The target is a bacterial ASCH domain-containing protein.

Target sequence: MVKIELDINGISFFINTTWKTDAVPVVGDIVIVDKESISQFDRVELRKTPSNQAFRWADEEDNAPVLEHFDFDTEMVVKKRTWKFDAEDEEMVCVLKVTFLHHEE

Starting nanobody, numbered sequentially along the chain: ELQLVESGGGLVQAGGSLTVSCAASGFTIKRANVGWSRQAPGKERELVAGITSKGRLVYADTVKGRFTISRDNAKNTLYLQMNSLKPEDTAMYYCAREDSSYGGSGRYRLYWGQGTQVTVSG

Modelled complex:
Amino acid sequence: MVKIELDINGISFFINTTWKTDAVPVVGDIVIVDKESISQFDRVELRKTPSNQAFRWADEEDNAPVLEHFDFDTEMVVKKRTWKFDAEDEEMVCVLKVTFLHHEE
Amino acid sequence: ELQLVESGGGLVQAGGSLTVSCAASGFTIKRANVGWSRQAPGKERELVAGITSKGRLVYADTVKGRFTISRDNAKNTLYLQMNSLKPEDTAMYYCAREDSSYGGSGRYRLYWGQGTQVTVSG
Repeated sequence: MVKIELDINGISFFINTTWKTDAVPVVGDIVIVDKESISQFDRVELRKTPSNQAFRWADEEDNAPVLEHFDFDTEMVVKKRTWKFDAEDEEMVCVLKVTFLHHEE
Repeated sequence: ELQLVESGGGLVQAGGSLTVSCAASGFTIKRANVGWSRQAPGKERELVAGITSKGRLVYADTVKGRFTISRDNAKNTLYLQMNSLKPEDTAMYYCAREDSSYGGSGRYRLYWGQGTQVTVSG
């Protein structure tokens, strides 16, 4: 099984998810990752980061936390897959570069 | 058996400093996401400081610049140095470890010890 991490423009780290899968999403797929599937350690950073500081598509007044964009119906498009082996955890990791469906970059 | 034992809490004046410790057994803190959560009366428990298994430090905004998390891998011990303490920092402080569930829930879970009380007066 492969561990899934997310790479989103405007966020300075790969977001750890609970996703482990044999069927890794491919480029062009739509994925939905809710906040409960994100590491609580990553949620600390995502909760304190305003959307207008992270995303160029956010309105200047949009200071809602980035974390609020990880909801049960928030769709993201897979743009790129990067494979790595994590030697410390001895597991394959696929980093999915994603964009929000209506804010593709 | 996994155990997290917190110590070092106490009463301190506003503006003062205190360090709390967490002795971990049954797992290696270097290989886990570990941190400190706190719960004040009538409030929800919140993760205020953490070190990920990859060494990244995280801090809640309410403590950033005042609290410093560190670990001693040889002693399997986690520390939280708290400076410039405010009455709002009064809470039970818990050493916490994060696990992921593979087999059903798809959710991250925190495990924590019994806690150590920090009381800031003034």

All structures and binding effects described here are computed predictions, not measurements.

## Variant 1: T52K, S105R, R109K

The binder's T52, in CDR2, rests against target F41. In CDR3, S105 has no steady partner and R109 grazes target Q40. How would you describe the impact of T52K, S105R and R109K on predicted binding?

Negligible, most likely, so the starting nanobody remains the working design. K52 keeps the F41 contact and adds a hydrogen bond to target N16 and a salt bridge to target D42, while the other edits gain nothing. The contacts do not explain why the new bonds bring no net benefit.

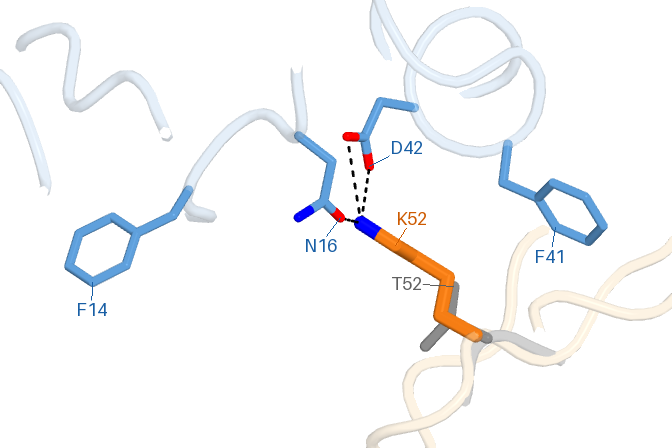
T52K beside target F14, N16, F41 and D42, with the old side chain gray, the new one orange and target residues blue. Here and below, any dashes link polar atoms that lie close in one sampled model; the discussion ignores those that don't recur across predictions.

## Variant 2: G35Y, Y59G, E98R

Binder G35 brushes target F41, and the Y59 backbone bonds to target K48. E98, in CDR3, lies against target S39 and F41 and hydrogen-bonds to S39 and the Q40 backbone. Consider G35Y, Y59G and E98R. Do they raise, lower or preserve binding?

They are predicted to lower it sharply, leaving no reliable pose. Reversing the charge at 98 probably disrupts its hydrogen bonds, though a bulky Y35 or flexible G59 could also contribute.

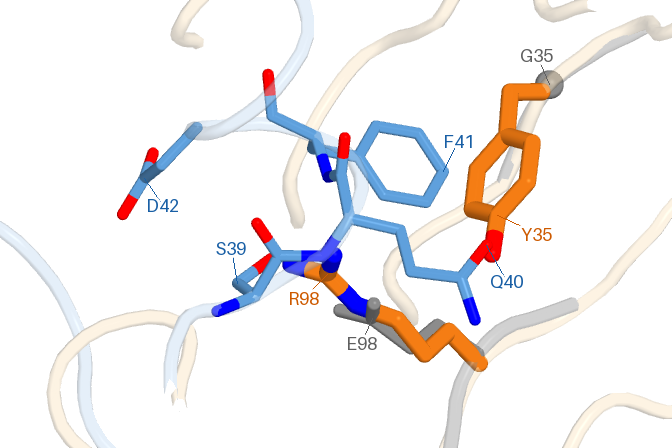
E98R and G35Y laid onto the earlier pose, near target S39, Q40, F41 and D42.

## Variant 3: E98S, R107N, Y108L

In CDR3, E98 engages target S39 to F41, and R107 forms a salt bridge with target E36. Y108 nestles among target T17, T18 and S37 to S39, bonding to the T17 backbone. In which direction do E98S, R107N and Y108L shift affinity?

Downward; predicted affinity drops steeply, and the binder cannot be placed with confidence. These smaller side chains plausibly loosen the loop's grip in several places at once.

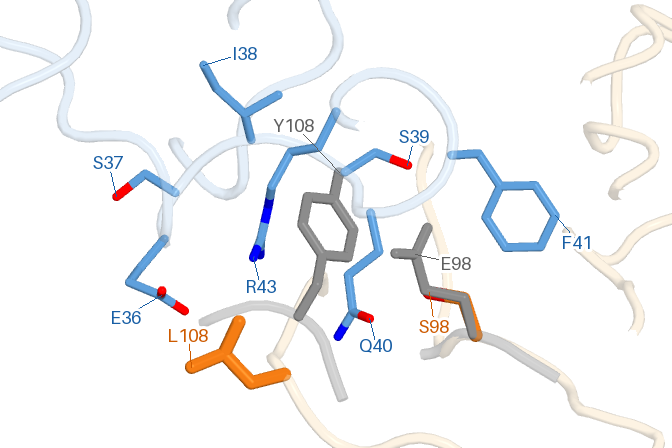
Y108L and E98S laid onto the earlier pose, near target E36 to F41 and R43.

## Variant 4: Y59H, S100A, Y108F

Binder Y59 bonds through its backbone to target K48, S100 has no regular contact, and Y108 bonds to the target's T17 backbone. Do Y59H, S100A and Y108F leave binding better or worse than in the working design?

Better, by prediction, and all three edits are carried forward. H59 keeps the backbone bond and A100 grazes target T18. F108 gives up the T17 bond but retains its packing, reaches target N16 and bonds through its backbone to target Q40. The ring seems to matter more than the hydroxyl, although no single edit can be credited.

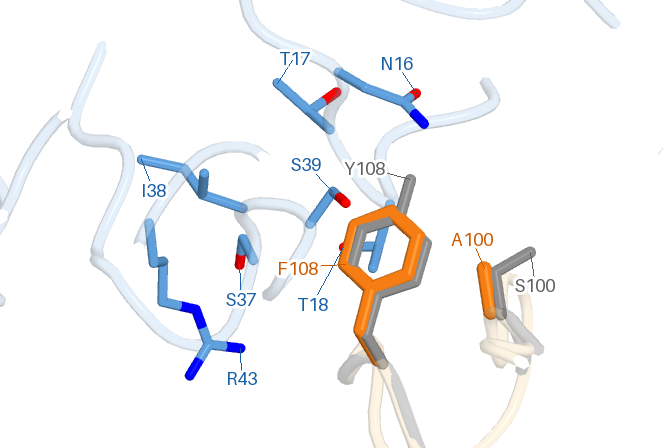
Y108F and S100A beside target N16 to T18, S37 to S39 and R43.

## Variant 5: V34D, R107N, R109T

Binder R107 leans on target E36, while V34 and R109 only skim target F41 and Q40, respectively. How would you summarise the binding consequence of V34D, R107N and R109T?

Greatly reduced predicted binding, with no dependable pose. Position 34 usually faces a nanobody's core, where aspartate could destabilise the fold. Removing the arginines may also weaken attraction to this acidic target.

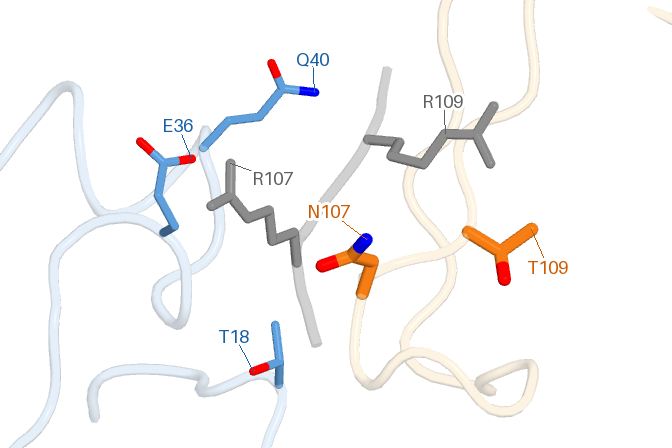
R107N and R109T near target T18, E36 and Q40.

## Variant 6: H59Y, G106P, R107H

The backbones of binder H59 and G106 bond to target K48 and T18, respectively, and R107 meets target E36. Is binding lost with H59Y, G106P and R107H?

Yes, predicted binding declines. The edited positions keep their contacts, and binder V58 gains one with target F41. However, binder Y102 leaves target T18 and K20, and F108 loses its bond to target Q40, suggesting that the cost comes from a shift in CDR3.

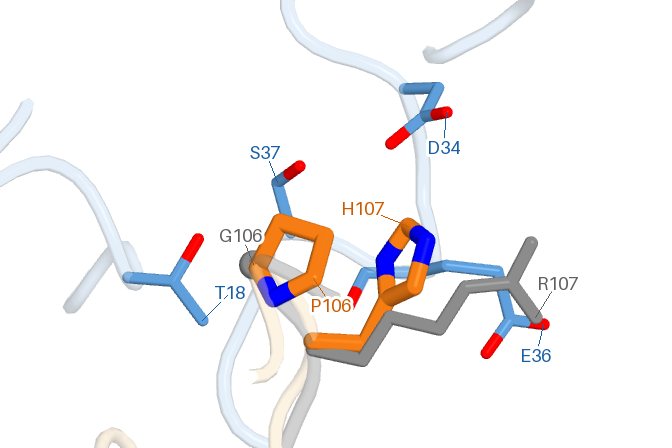
R107H and G106P near target T18, D34, E36 and S37.

## Variant 7: N33L, V58Q

N33, in CDR1, sits against target F41, and V58, in CDR2, against target V44 and E45. How would you describe the impact of N33L and V58Q on binding?

Strongly negative, most likely; the prediction finds no convincing pose. Leucine may fit poorly beside F41, or glutamine may be too long and polar for the patch that valine covers.

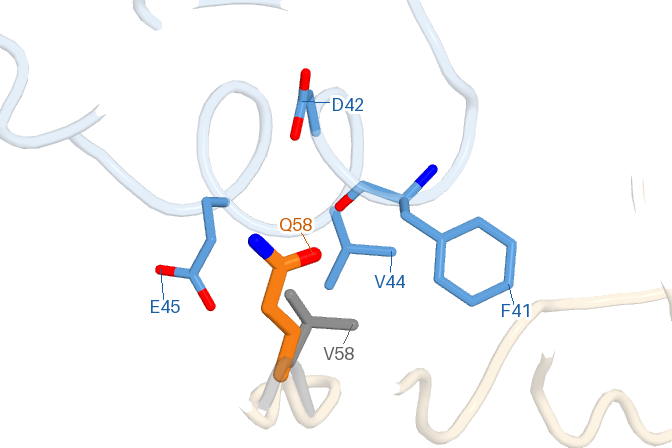
V58Q laid onto the earlier pose, near target F41, D42, V44 and E45.

## Variant 8: E98Q, F108Q, L110Q

Binder E98 bonds to target S39 and Q40, F108 lies between target N16 to T18 and S37 to S39, and L110 covers target Q40. Consider E98Q, F108Q and L110Q. Do they raise, lower or preserve binding?

They lower predicted binding severely, and no trustworthy pose remains. Glutamine supplies neither the negative charge nor the hydrophobic surfaces it replaces, and either loss could be responsible.

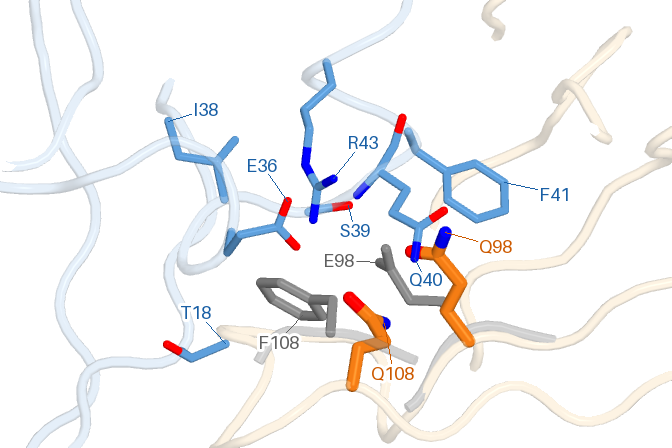
F108Q and E98Q laid onto the earlier pose, near target T18, E36, I38 to F41 and R43.

## Variant 9: K30S, H59Y

K30, in CDR1, just reaches target E88, and the H59 backbone bonds to target K48. In which direction do K30S and H59Y shift affinity?

Neither direction; predicted affinity is about unchanged, and the working design stands. S30 has no steady partner, while Y59 keeps the K48 bond. A backbone contact can probably accommodate either ring.

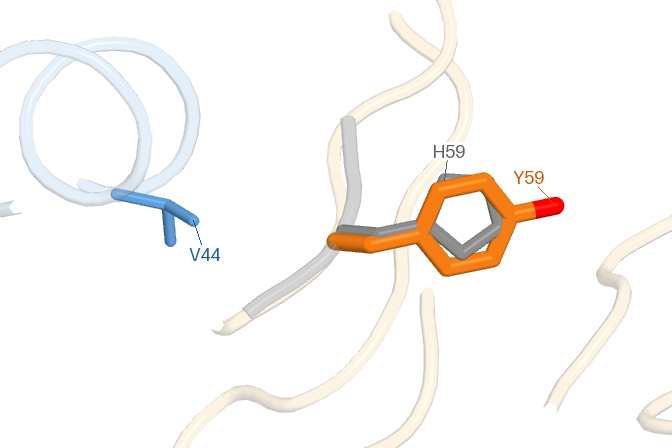
H59Y near target V44.

## Variant 10: T28P, G106P

T28, in CDR1, makes no lasting target contact, while the G106 backbone bonds to target T18. Do T28P and G106P leave binding better or worse than in the working design?

Worse, as modelled. P28 still has no partner, and P106 merely brushes target T18 and E36, without the hydrogen bond. That loss may matter, as may proline's restriction of either loop.

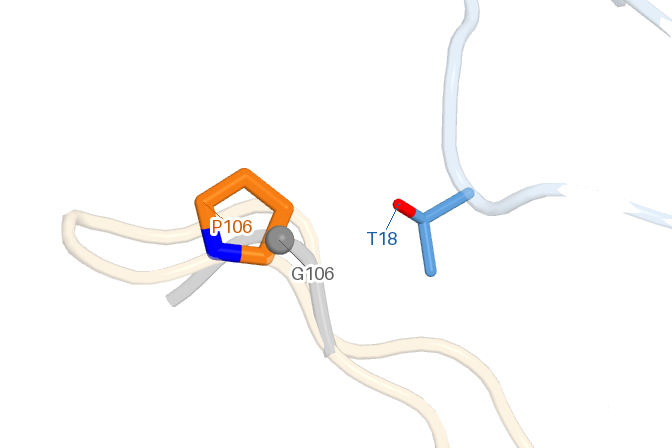
G106P beside target T18.

## Variant 11: G35M, K54Q

Binder G35 lightly touches target F41, and K54, in CDR2, forms salt bridges with target D86 and D89. What is the binding consequence of G35M and K54Q?

Much reduced predicted binding, with the pose left uncertain. Neutral glutamine cannot form those salt bridges, and methionine may crowd F41, as tyrosine may in variant 2.

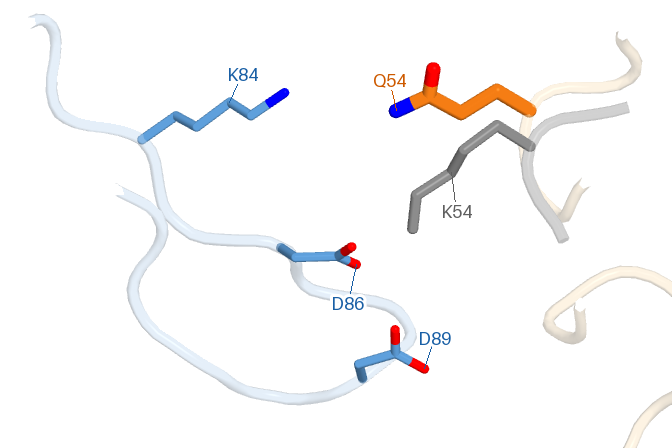
K54Q near target K84, D86 and D89.

## Variant 12: G50Y, L57V, F108V

In CDR2, G50 grazes target F41 and L57 grazes target E45. Binder F108 fills the space between the target segments around T17 and I38. Is binding lost with G50Y, L57V and F108V?

Yes, predicted binding falls heavily, and no clear pose emerges. Valine is probably too small to replace the ring, while tyrosine may not fit where glycine sits.

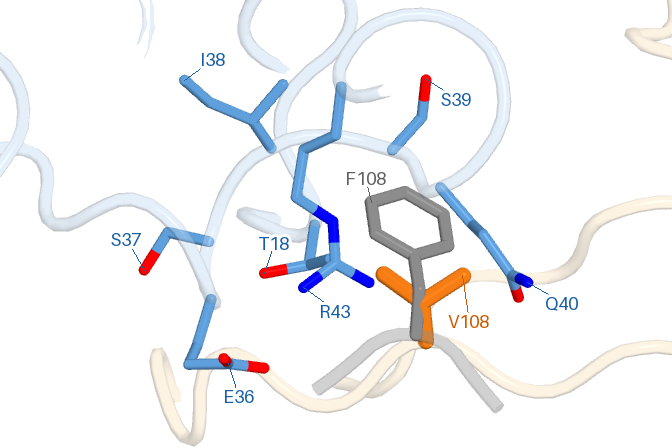
F108V near target T18, E36 to Q40 and R43.

## Variant 13: N33L, R56G, Y102E

Binder N33 touches target F41, R56 lies on target F13 and pairs with target D42, and Y102 contacts target T18 and K20. How would you describe the impact of N33L, R56G and Y102E?

Very negative for predicted binding, with no reliable placement. Glycine removes a side chain that supplies both packing and charge. N33L also appears in variant 7, which makes it suspect, but it is never tested alone.

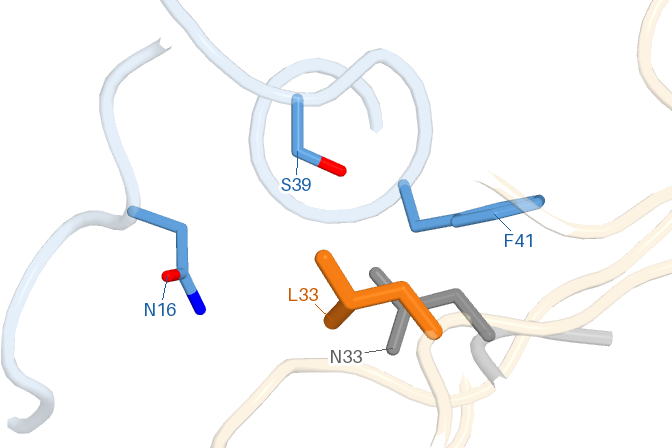
N33L near target N16, S39 and F41.

## Variant 14: G50L, F108H

Binder G50 borders target F41, and F108 rests among target N16 to T18 and S37 to S39. Consider G50L and F108H. Do they raise, lower or preserve binding?

They are expected to lower it greatly, and the pose is unresolved. Histidine may be too small and polar at 108, or added bulk at 50 may obstruct F41.

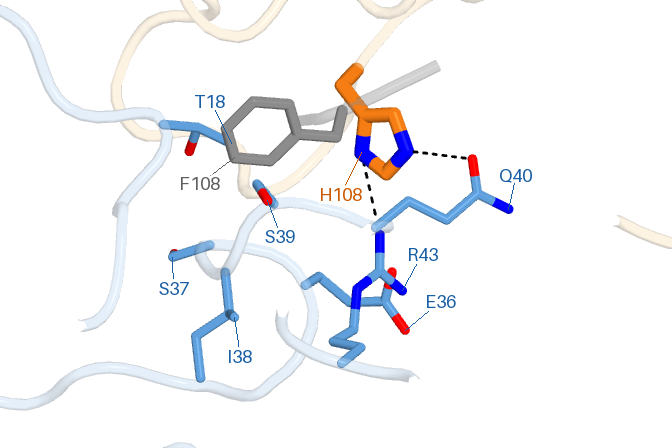
F108H near target T18, E36 to Q40 and R43.

## Variant 15: N33Q, Y102I, G106D

Binder N33 meets target F41, Y102 touches target T18 and K20, and the G106 backbone bonds to T18. In which direction do N33Q, Y102I and G106D shift affinity?

Downward; computed affinity drops. Q33 keeps F41 and adds a hydrogen bond to target S39, and binder V58 also reaches F41. But I102 loses steady contact, and D106 and F108 lack the backbone bonds to target T18 and Q40. Binder K54 trades target D89 for E5 and approaches the like-charged target K84. These costs apparently outweigh the gains.

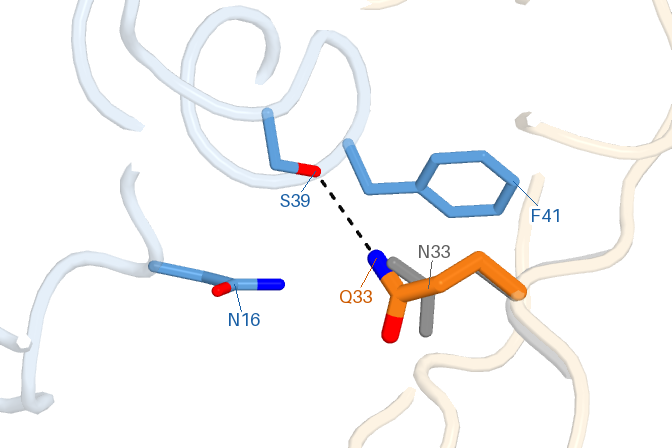
N33Q near target N16, S39 and F41.

## Variant 16: A32L, T52K

A32, in CDR1, has no steady target partner, and binder T52 rests on target F41. Do A32L and T52K leave binding better or worse than in the working design?

Better, as predicted, and both edits are kept. K52 retains F41, hydrogen-bonds to target N16, and both packs and forms a salt bridge with target D42. Binder V58 also picks up F41. Lysine's long stem and charged tip seem suited to this site, yet similar contacts bring no gain in variant 1. L32, though without a target partner, may help indirectly, or the other sequence differences may matter.

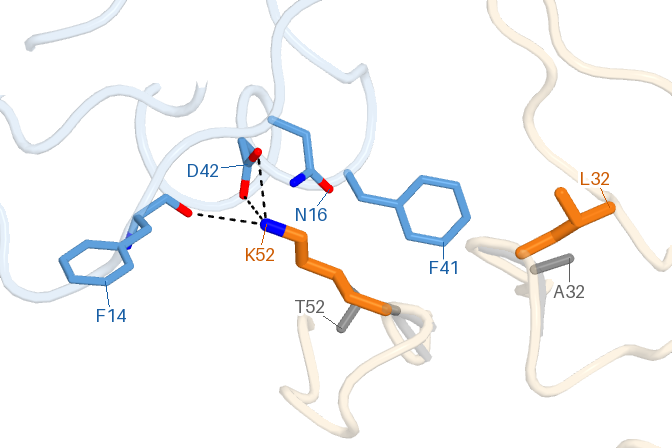
T52K and A32L, with target F14, N16, F41 and D42.

## Variant 17: S101D, S105R, G106P

In CDR3, S101 and S105 lack lasting contacts, while the G106 backbone bonds to target T18. How would you summarise the binding consequence of S101D, S105R and G106P?

Enhanced predicted binding, and all three edits join the working design. D101 has no steady partner, R105 skims target D34 and D73, and P106 only brushes target T18 and E36. Binder Y102 gains a bond to the T18 backbone but leaves target K20, and R107 loses a salt bridge with E36.

These contacts do not clearly explain the gain. Since G106P accompanies declines in variants 6 and 10, its effect may depend on the surrounding sequence.

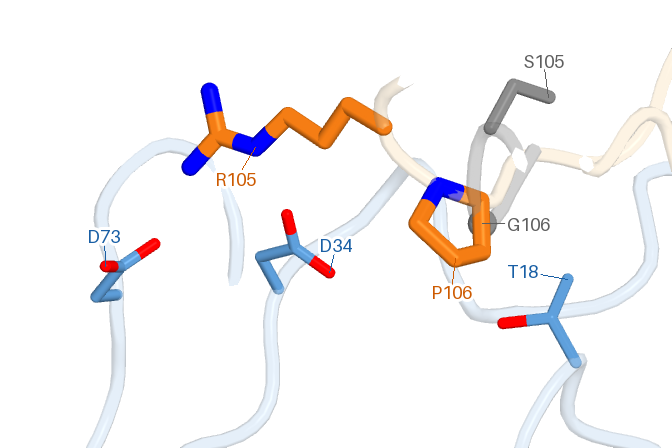
G106P and S105R near target T18, D34 and D73.

## Variant 18: I51V, F108Y, R109L

Binder I51 and R109 graze target F41 and Q40, respectively. F108 occupies its usual site, with backbone bonds to target E36 and Q40. Is binding lost with I51V, F108Y and R109L?

No, predicted binding is preserved, and the working design is unchanged. V51 and L109 remain peripheral. Y108 keeps the ring's contacts and regains the bond to the target's T17 backbone, suggesting that the hydroxyl is tolerated but dispensable.

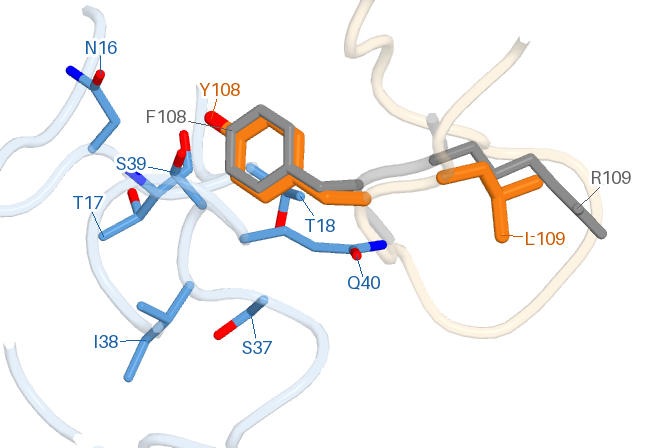
F108Y and R109L near target N16 to T18 and S37 to Q40.

## The resulting design

The best design is variant 17, which carries A32L, T52K, Y59H, S100A, S101D, S105R, G106P and Y108F. It is predicted to bind far better than the starting nanobody, with a confidently modelled interface.

Final sequence: ELQLVESGGGLVQAGGSLTVSCAASGFTIKRLNVGWSRQAPGKERELVAGIKSKGRLVHADTVKGRFTISRDNAKNTLYLQMNSLKPEDTAMYYCAREDADYGGRPRFRLYWGQGTQVTVSG

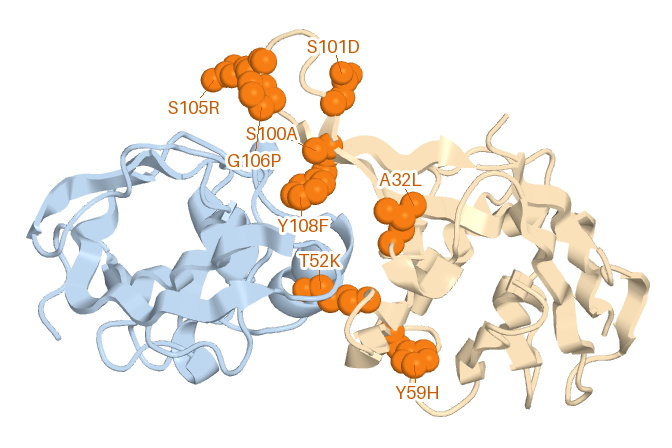
The final complex, with the target pale blue, the binder pale orange and side chains that differ from the start as orange spheres.

## What this target wants from a binder

The predictions favor surrounding target F41 with binder N33, L47, K52, V58 and E98, with glutamate at 98 also hydrogen-bonding to target S39 and the Q40 backbone. They favor phenylalanine or tyrosine at binder 108, between target N16 to T18 and S37 to S39. Binder Y102, R107 and L110 support this on target T18, E36 and Q40, respectively.

Positive side chains suit the acidic patches: binder K52 and R56 face target D42, while binder K30, R31 and K54 serve the target's D86, E88 and D89 cluster.

The predictions disfavor variants that enlarge binder G35 or G50, put a charge at 34, replace N33, E98 or R107, strip the charge from K54 or R56, or put a smaller residue at 108. Proline at 106 appears to depend on context. Because the edits come in groups, these cautions are inferences, and an added hydrogen bond or salt bridge does not by itself ensure better predicted binding.